# Substitutions in a nanobody directed at an LprI-like domain

The starting design was a 121-residue nanobody (VHH) that sat with all three CDR loops against a largely helical surface of its target, a lysozyme inhibitor LprI-like N-terminal domain-containing protein from Pseudomonadota.

Target sequence: MKRSILAAVIAFSVSPVAADSVYDKCIKQSDGTNTAWGQCGGDWLKRADNKLNAAWKKVYGGADGQTKTDLLAEQRLWNSYKESSCNFYANGDWGREGQVLHYPGCRASVIEARTKQLQEYDSFSPGP

Starting nanobody: QVQLVESGGGLVQAGGSLRLSCAASGFTSDISVMYWYRQAPGKEREWVAAIYTGTDTTRYADSVKGRFTISRDNAKNTVYLQMNSLKPEDTAVYYCNVLTYLGGGRFKRYWGQGTQVTVSA

Predicted structure:
């Protein structure tokens, strides 16, 4: 009997680029002014915040006891990190593109990554 | 392979005109904006003009407004700089630059090799 050596094809999981399709369309249709690019980013940040808050409400609202205490402590530390994240893009050294493209995109991505973590926490919730 | 190739530089007398071209090839991501920059000897590289591909909106540095016109050919992925009423102060290496959008709020910048423009008095 021939036994085939299964060559493990390591599928490099290229994480999908965070797909906020409204932001992608907004950039594509923009006239490139700082106001227009900034609005694309600001609106994405608002959507990202809303999704984070919904994910947080679900996982935190379903928790009790020590789990609830530990989740709250973690979220407070994460929020402090988020408030410092990406600020270097907006410090003047990166010009107008730093302020209106890179900063909002970077910050929105940080928020979306946290939302995915919170959704994963919720997926491990104990059964009824 | 991504390439930006500038052409159309040369020697011209003050008051003359020149048209620069930049052919963009090998791009798989959307180009969001195409720029012209220039660098005179001993000076920092400076922005000259931009064309935003979403609306073909154009922007110019104050030093070139009314004299330079940026345009593009959508079918060829080519950007142009029409330079009129040239002055000795316009003497520089002119660089094409594009900002591409990779999706997910991520952008990448590419530079061309440059083309020399010399304006004699």
């Amino acid at each position: 009997m021939k036994r085939s050596i299964l060559a493990a094809v390591i599928a490099f999981s290229v994480s999908p680029v965070a797909a906020d399709s409204v932001y992608d369309k907004c950039i594509k249709q923009s006239d490139g002014t700082n106001t227009a690019w900034g609005q694309c980013g600001g609106d994405w940040l608002k959507r990202a915040d809303n999704k984070l808050n919904a994910a947080w409400k679900k996982v935190y609202g379903g928790a009790d006891g020590q789990t609830k205490t530990d989740l709250l402590a973690e979220q407070r530390l994460w929020n402090s990190y988020k408030e410092s994240s990406c600020n270097f893009y907006a410090n003047g050294d990166w010009g107008r593109e730093g302020q209106v493209l890179h900063y909002p995109g970077c910050r929105a991505s940080v928020i979306e990554a946290r939302t995915k973590q919170l959704q994963e926490y919720d997926s491990f919730s104990p059964g009824p | 392979q991504v390439q930006l190739v500038e052409s159309g530089g040369g020697l011209v007398q003050a008051g003359g005109s020149l048209r620069l071209s930049c052919a963009a090839s090998g791009f798989t991501s959307d180009i969001s904006v195409m720029y012209w920059y220039r660098q005179a000897p001993g000076k920092e590289r400076e922005w000259v003009a931009a064309i935003y591909t979403g609306t073909d909106t154009t922007r110019y540095a104050d030093s070139v407004k009314g004299r330079f016109t940026i345009s593009r050919d959508n079918a060829k992925n080519t950007v142009y700089l029409q330079m009129n009423s040239l002055k000795p102060e316009d003497t520089a290496v002119y660089y094409c630059n594009v900002l591409t959008y990779l999706g997910g709020g991520r952008f990448k910048r590419y530079w061309g090799q440059g083309t020399q423009v010399t304006v004699s008095a």

Nothing was measured in the laboratory: all structures and outcomes were computed. Residues were numbered sequentially along each chain, not by an antibody scheme.

In CDR1, Asp30 formed a salt bridge with target Lys28, and Tyr35 hydrogen-bonded to target Glu97. In CDR2, Tyr52 rested on target Asp31, Gly32 and Trp37, and Thr55 on target Asp31. In CDR3, Tyr101 lay against target Tyr23, Asp24 and Ile27, hydrogen-bonding to the aspartate; Phe107 met target Ile27, Leu101 and His102; and Arg109 formed a salt bridge with target Glu97. Each mutant was made from, and compared with, the best design so far, termed the parent.

## Mutant 1

With Tyr35→His/Leu99→Trp/Phe107→Trp, the modelled complex seemed more tightly bound. His35 kept the hydrogen bond to target Glu97. In CDR3, Leu99 had only grazed the target, whereas Trp99 lay against its Glu97, Leu101 and His102. Trp107 traded target His102 for Trp37 and hydrogen-bonded to target Tyr23, which a phenyl ring cannot do. The larger rings probably filled the interface better, although the pose also shifted: binder Asp30 lost its salt bridge, and Tyr52 gained a hydrogen bond to target Asn34. All three substitutions were carried forward.

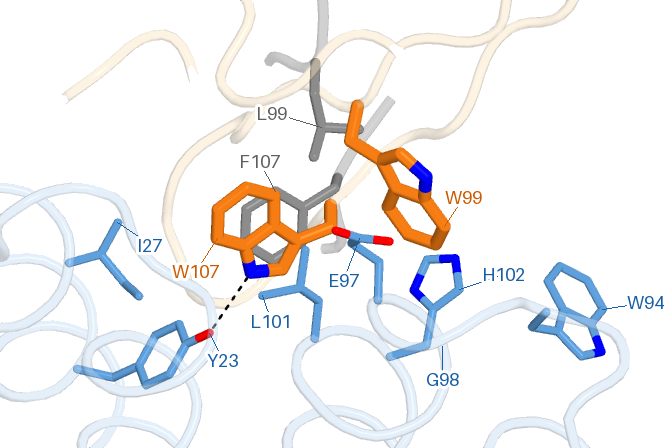
Phe107→Trp and Leu99→Trp (old side chains gray, new ones orange) beside target Tyr23, Ile27, Glu97, Leu101 and His102 (blue). Each close-up shows one of several predicted models, with close polar atoms joined by dashes; the text goes by what most predictions agree on, which may be fewer bonds.

## Mutant 2

With Gly54→Lys/Thr55→Ser/Tyr101→Phe, predicted binding came out stronger than for the parent. In CDR2, Gly54 had scarcely reached target Asp31; Lys54 lay along target Asp31 and Gly32 and hydrogen-bonded to the backbone of Lys28 and Ser30. Carbonyls at such a helix end plausibly suited its positive charge. Ser55 largely withdrew from target Asp31. Phe101 gave up the hydrogen bond to target Asp24, which gained one from the backbone of binder Gly105. This mutant became the parent.

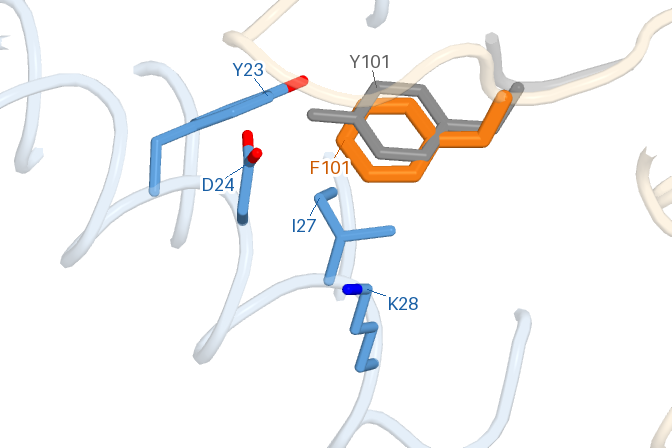
Tyr101→Phe beside target Tyr23, Asp24, Ile27 and Lys28.

## Mutant 3

For Leu102→Arg/Gly103→Leu/Arg109→Lys, the predicted consequence for complex formation was a large loss. Within CDR3, position 102 had no stable contact before or after, and Leu103 made fuller contact with target Asp24. Arg109 had rested on target Trp94, but Lys109 found no lasting partner, and binder Val33 left target Glu97. The flat guanidinium group may have suited the indole better than an amine did.

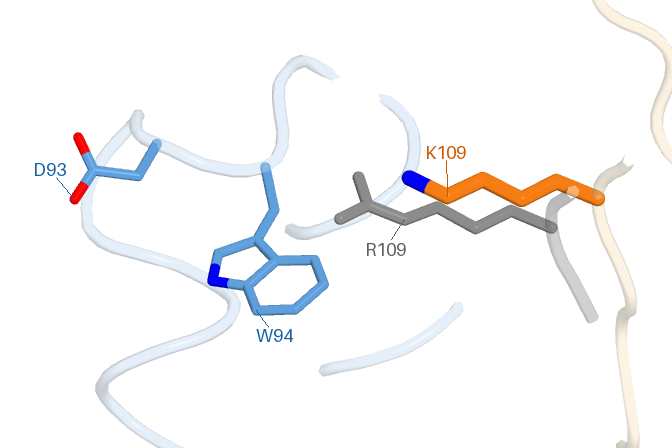
Arg109→Lys near target Asp93 and Trp94.

## Mutant 4

In the Tyr52→Phe/Leu102→Ile/Gly105→Ala mutant, the computed association with the target was weaker than in the parent. Lacking a hydroxyl, Phe52 still touched target Asn34 and Trp37 but lost the hydrogen bonds to Asn34 and Glu97, a likely cost. Ile102 remained unengaged. Ala105 kept the backbone bond to target Asp24 and added contacts with target Tyr23 and Trp44.

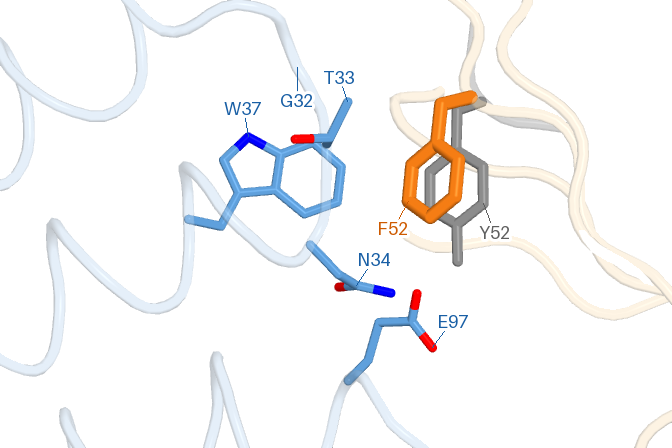
Tyr52→Phe among target Thr33, Asn34, Trp37 and Glu97.

## Mutant 5

Arg59→Lys/Leu102→His/Gly105→Leu greatly weakened predicted binding. In CDR2, Arg59 had stood near the like charge of target Arg96; Lys59, like His102 in CDR3, made no persistent contact. Binder Leu105 lost the backbone bond to target Asp24 and instead met target Val17 and Gly105, suggesting that a bulky side chain displaced the loop tip.

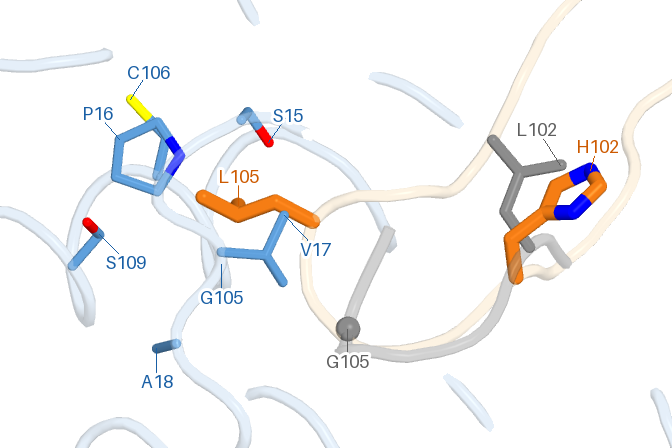
Gly105→Leu and Leu102→His near target Val17 and Gly105, with the parent laid onto the new pose.

## Mutant 6

The Arg59→His/Leu102→Glu/Arg106→Tyr mutant was predicted to bind less tightly than the parent. His59 removed the like-charge pairing with target Arg96, CDR3 positions 102 and 106 stayed without stable contacts, and the backbone of binder Trp107 gained a hydrogen bond to target His102. These contacts did not explain the decline.

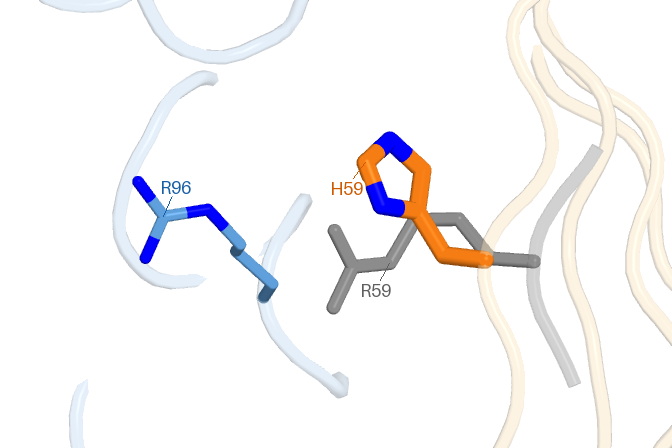
Arg59→His near target Arg96.

## Mutant 7

With Trp99→Ile/Gly104→His/Arg109→Trp, the modelled complex seemed more loosely bound. Ile99 still reached target Glu97 but no longer Leu101 or His102. His104 preserved the backbone bond to target Asp24, while Trp109 spread over target Trp94, Glu97 and His102, hydrogen-bonding to the last. Those additions may not have compensated for the missing indole at binder position 99.

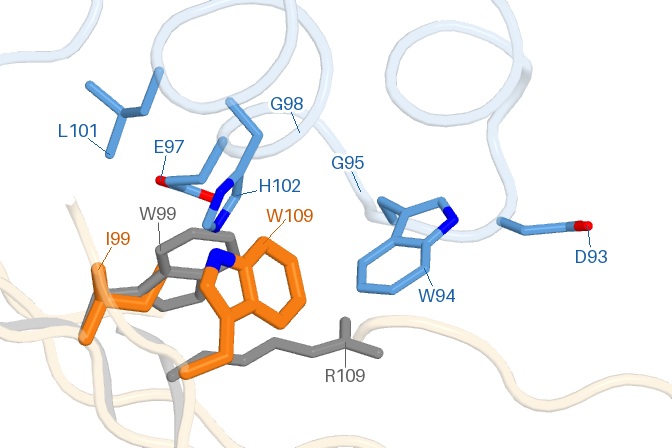
Arg109→Trp and Trp99→Ile beside target Trp94, Glu97, Leu101 and His102.

## Mutant 8

With Gly105→Ile/Trp107→Met/Arg109→Ile, predicted binding came out far weaker than for the parent. The mutant could not be placed reliably, so its contacts were unknown. The replaced CDR3 residues had held target Asp24, the patch of Tyr23, Ile27, Trp37 and Leu101, and Trp94, respectively; disturbing them together probably unseated the loop.

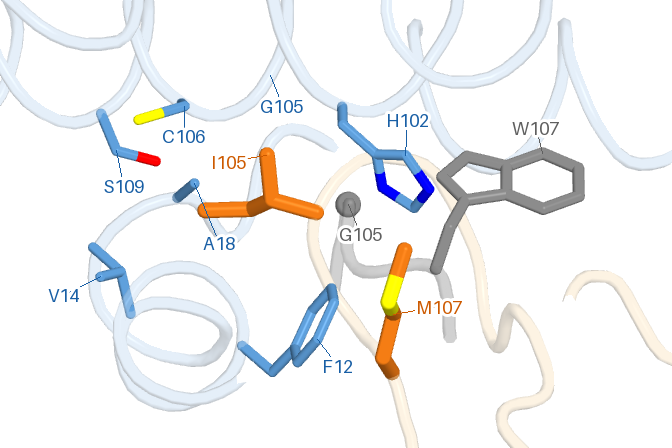
Gly105→Ile and Trp107→Met with target Phe12, Val14, Ala18 and His102.

## Mutant 9

For Trp99→Tyr/Phe101→Tyr/Leu102→Asp, the computed effect on complex formation was a loss. Tyr99 kept the partners of tryptophan and hydrogen-bonded to target His102, Tyr101 regained its bond to target Asp24, and Asp102 stayed free. However, binder Val33 and Tyr52 lost their hold on target Glu97, and binder Gly105 its bond to Asp24. The new hydrogen bonds appeared to come at the expense of existing ones.

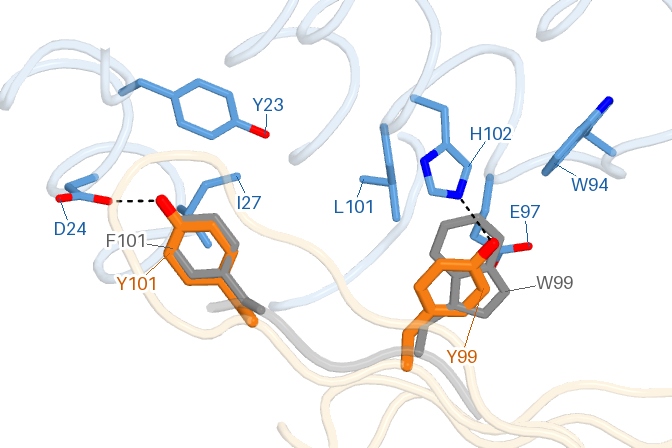
Trp99→Tyr and Phe101→Tyr beside target Tyr23, Asp24, Glu97 and His102.

## Mutant 10

In the Trp99→Arg/Phe101→Val/Gly103→Asn mutant, the predicted association was much weaker than in the parent. No dependable pose emerged. Gly103 had only skimmed target Asp24, so the likelier cause was removal of the aromatic rings that had covered target Leu101 and His102, and Tyr23 and Ile27.

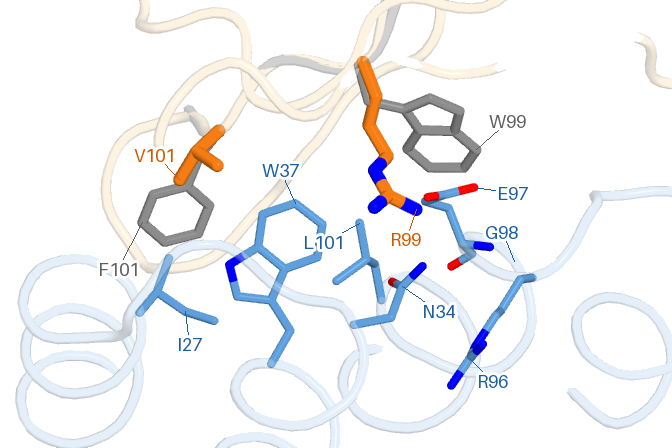
Trp99→Arg and Phe101→Val, laid onto the parent's pose, with target Ile27, Trp37, Glu97 and Leu101.

## Mutant 11

Ser32→Tyr/Ser55→Glu/Leu102→Arg had essentially no effect on predicted binding. In CDR1, Ser32 had touched target Trp37; Tyr32 also reached target Ile27, but binder Trp107 lost its contact with Trp37, perhaps an even exchange. Glu55, like serine, hardly met target Asp31, and Arg102 had no stable partner. The parent was retained.

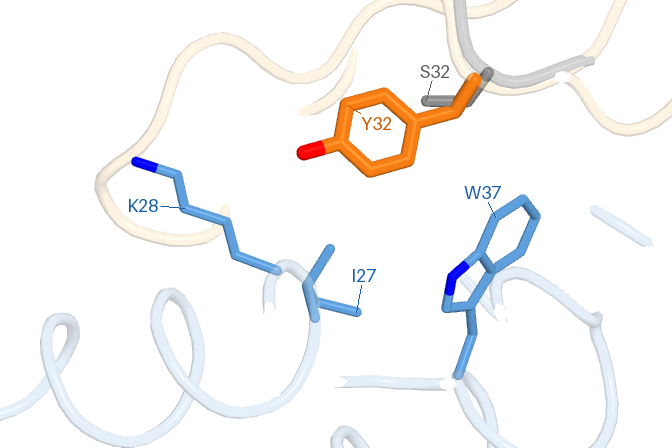
Ser32→Tyr beside target Ile27, Lys28 and Trp37.

## Mutant 12

The Ser32→Tyr/Thr53→Pro/Asp56→Gly mutant was predicted to bind more tightly than the parent. Tyr32 again covered target Ile27 and Trp37 as binder Trp107 left the latter, and binder Phe101 now also reached target Lys28. Positions 53 and 56 had no lasting contacts before or after. Since Tyr32 had brought no net gain in mutant 11, proline and glycine may have helped indirectly by shaping CDR2. All three substitutions were carried forward.

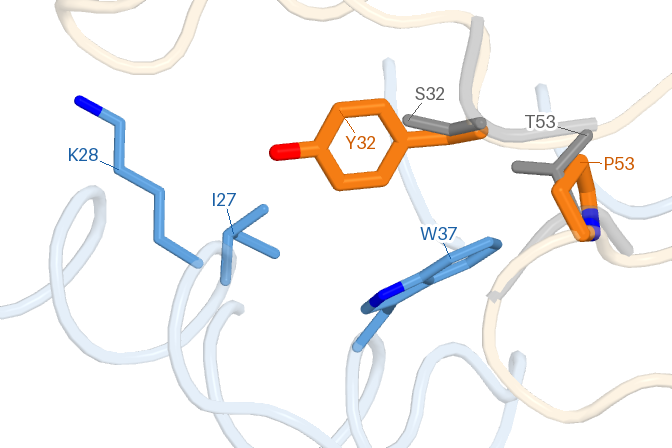
Ser32→Tyr and Thr53→Pro with target Ile27, Lys28 and Trp37.

## Mutant 13

With Arg59→Gln/Gly103→Lys/Gly104→Tyr, the modelled complex seemed more loosely bound. Gln59 removed the positive charge beside target Arg96, and Lys103, like glycine, only brushed target Asp24. Tyr104 kept the backbone bond to that aspartate and added contacts with target Val17 and Ala19. The contacts offered no explanation, though the CDR3 turn may have depended on flexible glycines.

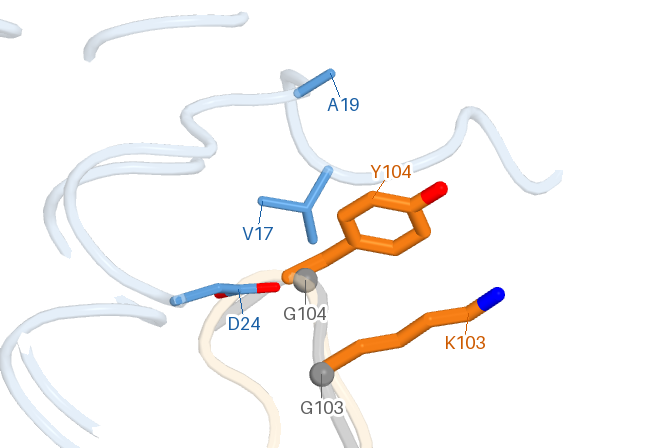
Gly104→Tyr and Gly103→Lys near target Val17, Ala19 and Asp24.

## Mutant 14

With His35→Tyr/Ser55→Thr/Trp99→Leu, computed binding came out far weaker than for the parent. Each substitution restored a starting residue. Tyr35 still bonded to target Glu97 and Thr55 rested on target Asp31, but Leu99 failed to reach target Leu101. The pose shifted, taking binder Tyr32 off target Ile27 and Trp37. His35 and Trp99, introduced together, may have helped set the parent's orientation.

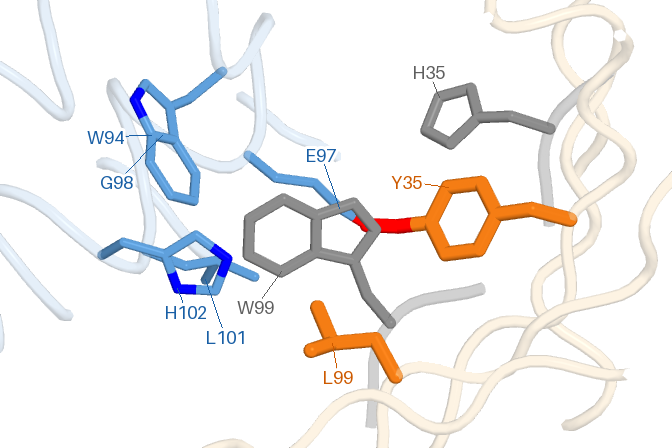
Trp99→Leu and His35→Tyr beside target Glu97, Leu101 and His102.

## Mutant 15

For Trp99→Leu/Phe101→Leu/Trp107→Phe, the predicted result was a large loss in complex formation. The mutant found no reliable position on the target. All three CDR3 side chains stayed hydrophobic but shrank, suggesting that the target surface from Tyr23 and Ile27 to Leu101 and His102 called for broad rings as well as nonpolar character.

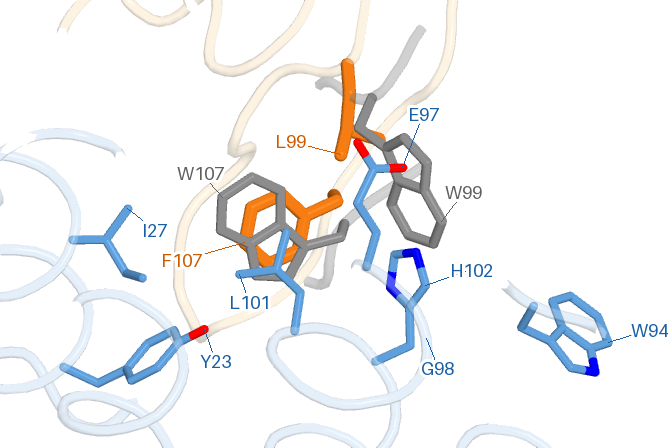
Trp107→Phe and Trp99→Leu with target Tyr23, Ile27, Leu101 and His102.

## Mutant 16

In the Arg59→Ser/Gly104→Arg/Trp107→Phe mutant, the modelled association was much weaker than in the parent. Ser59 stood clear of target Arg96, and Arg104 touched target Ala19 while keeping the backbone bond to Asp24. Phe107 contacted target Ile27, Trp37 and Leu101 but lacked the hydrogen bond to Tyr23, a plausible contributor that was not tested alone.

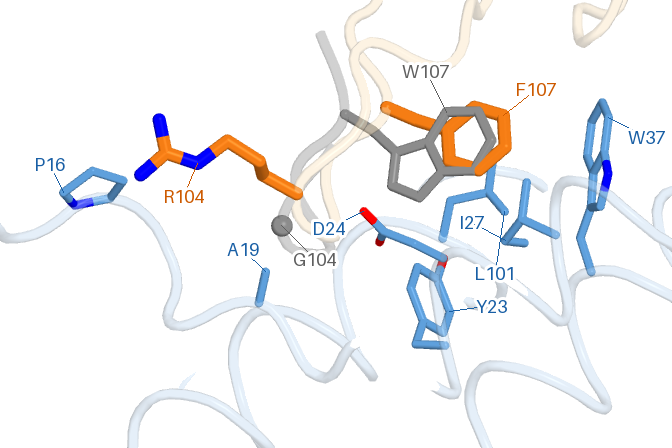
Trp107→Phe and Gly104→Arg beside target Ala19, Tyr23, Asp24 and Ile27.

## Mutant 17

Val33→Ile/Ser55→Asp/Gly105→Ala sharply weakened predicted binding. No trustworthy pose was obtained. Ala105 had been accommodated in the pose of mutant 4, which cast suspicion on the other substitutions: Ile33 may have crowded the CDR1 contact with target Glu97. Repulsion between Asp55 and target Asp31 was less persuasive, since Glu55 had been tolerated in mutant 11.

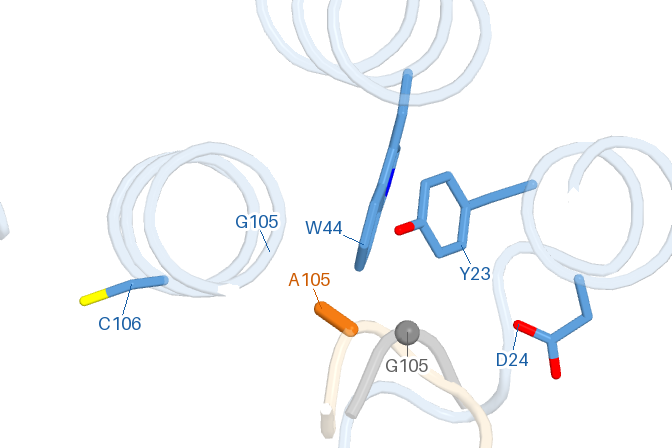
Gly105→Ala, laid onto the parent's pose, near target Tyr23, Asp24 and Trp44.

## The final design and what the target favored

Mutant 12 was the best design, combining Ser32→Tyr/Tyr35→His/Thr53→Pro/Gly54→Lys/Thr55→Ser/Asp56→Gly/Leu99→Trp/Tyr101→Phe/Phe107→Trp. Its predicted binding was far better than that of the starting design, with moderate confidence in the interface.

Final nanobody: QVQLVESGGGLVQAGGSLRLSCAASGFTSDIYVMHWYRQAPGKEREWVAAIYPKSGTTRYADSVKGRFTISRDNAKNTVYLQMNSLKPEDTAVYYCNVWTFLGGGRWKRYWGQGTQVTVSA

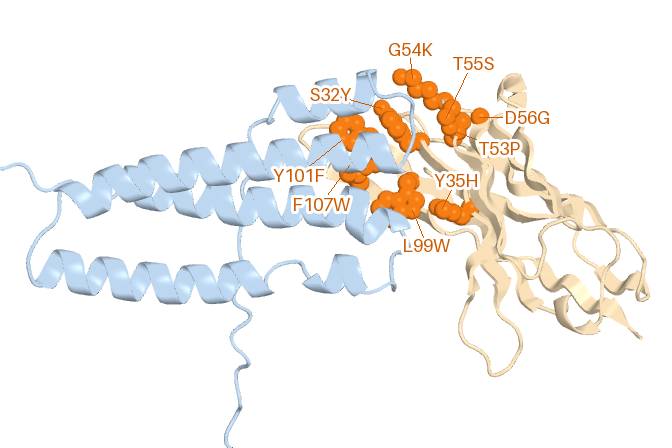
The final complex, with the target pale blue, the binder pale orange and the side chains that differ from the start as orange spheres.

Because substitutions always came in groups, individual roles remained inferences. The predictions favored large aromatics in CDR3: Trp99 over target Glu97, Leu101 and His102; Phe101 along the helix bearing target Tyr23 and Ile27; and Trp107 bridging target Ile27 and Leu101 while hydrogen-bonding to Tyr23. Around these, they favored Tyr32 on target Trp37, a compact Val33 against target Glu97, and Arg109 on target Trp94.

They also favored polar partners: His35 and the Tyr52 hydroxyl for target Glu97, Lys54 for the target backbone at Lys28 and Ser30, and a glycine-rich CDR3 tip offering its backbone to target Asp24. They disfavored combinations that shrank the CDR3 rings, removed the Tyr52 hydroxyl or added side chains at binder positions 103 to 105. No mutant that replaced binder Arg59 improved, despite its like-charged neighbor, and extra peripheral contacts did not make up for disturbing the aromatic core or its surrounding hydrogen bonds.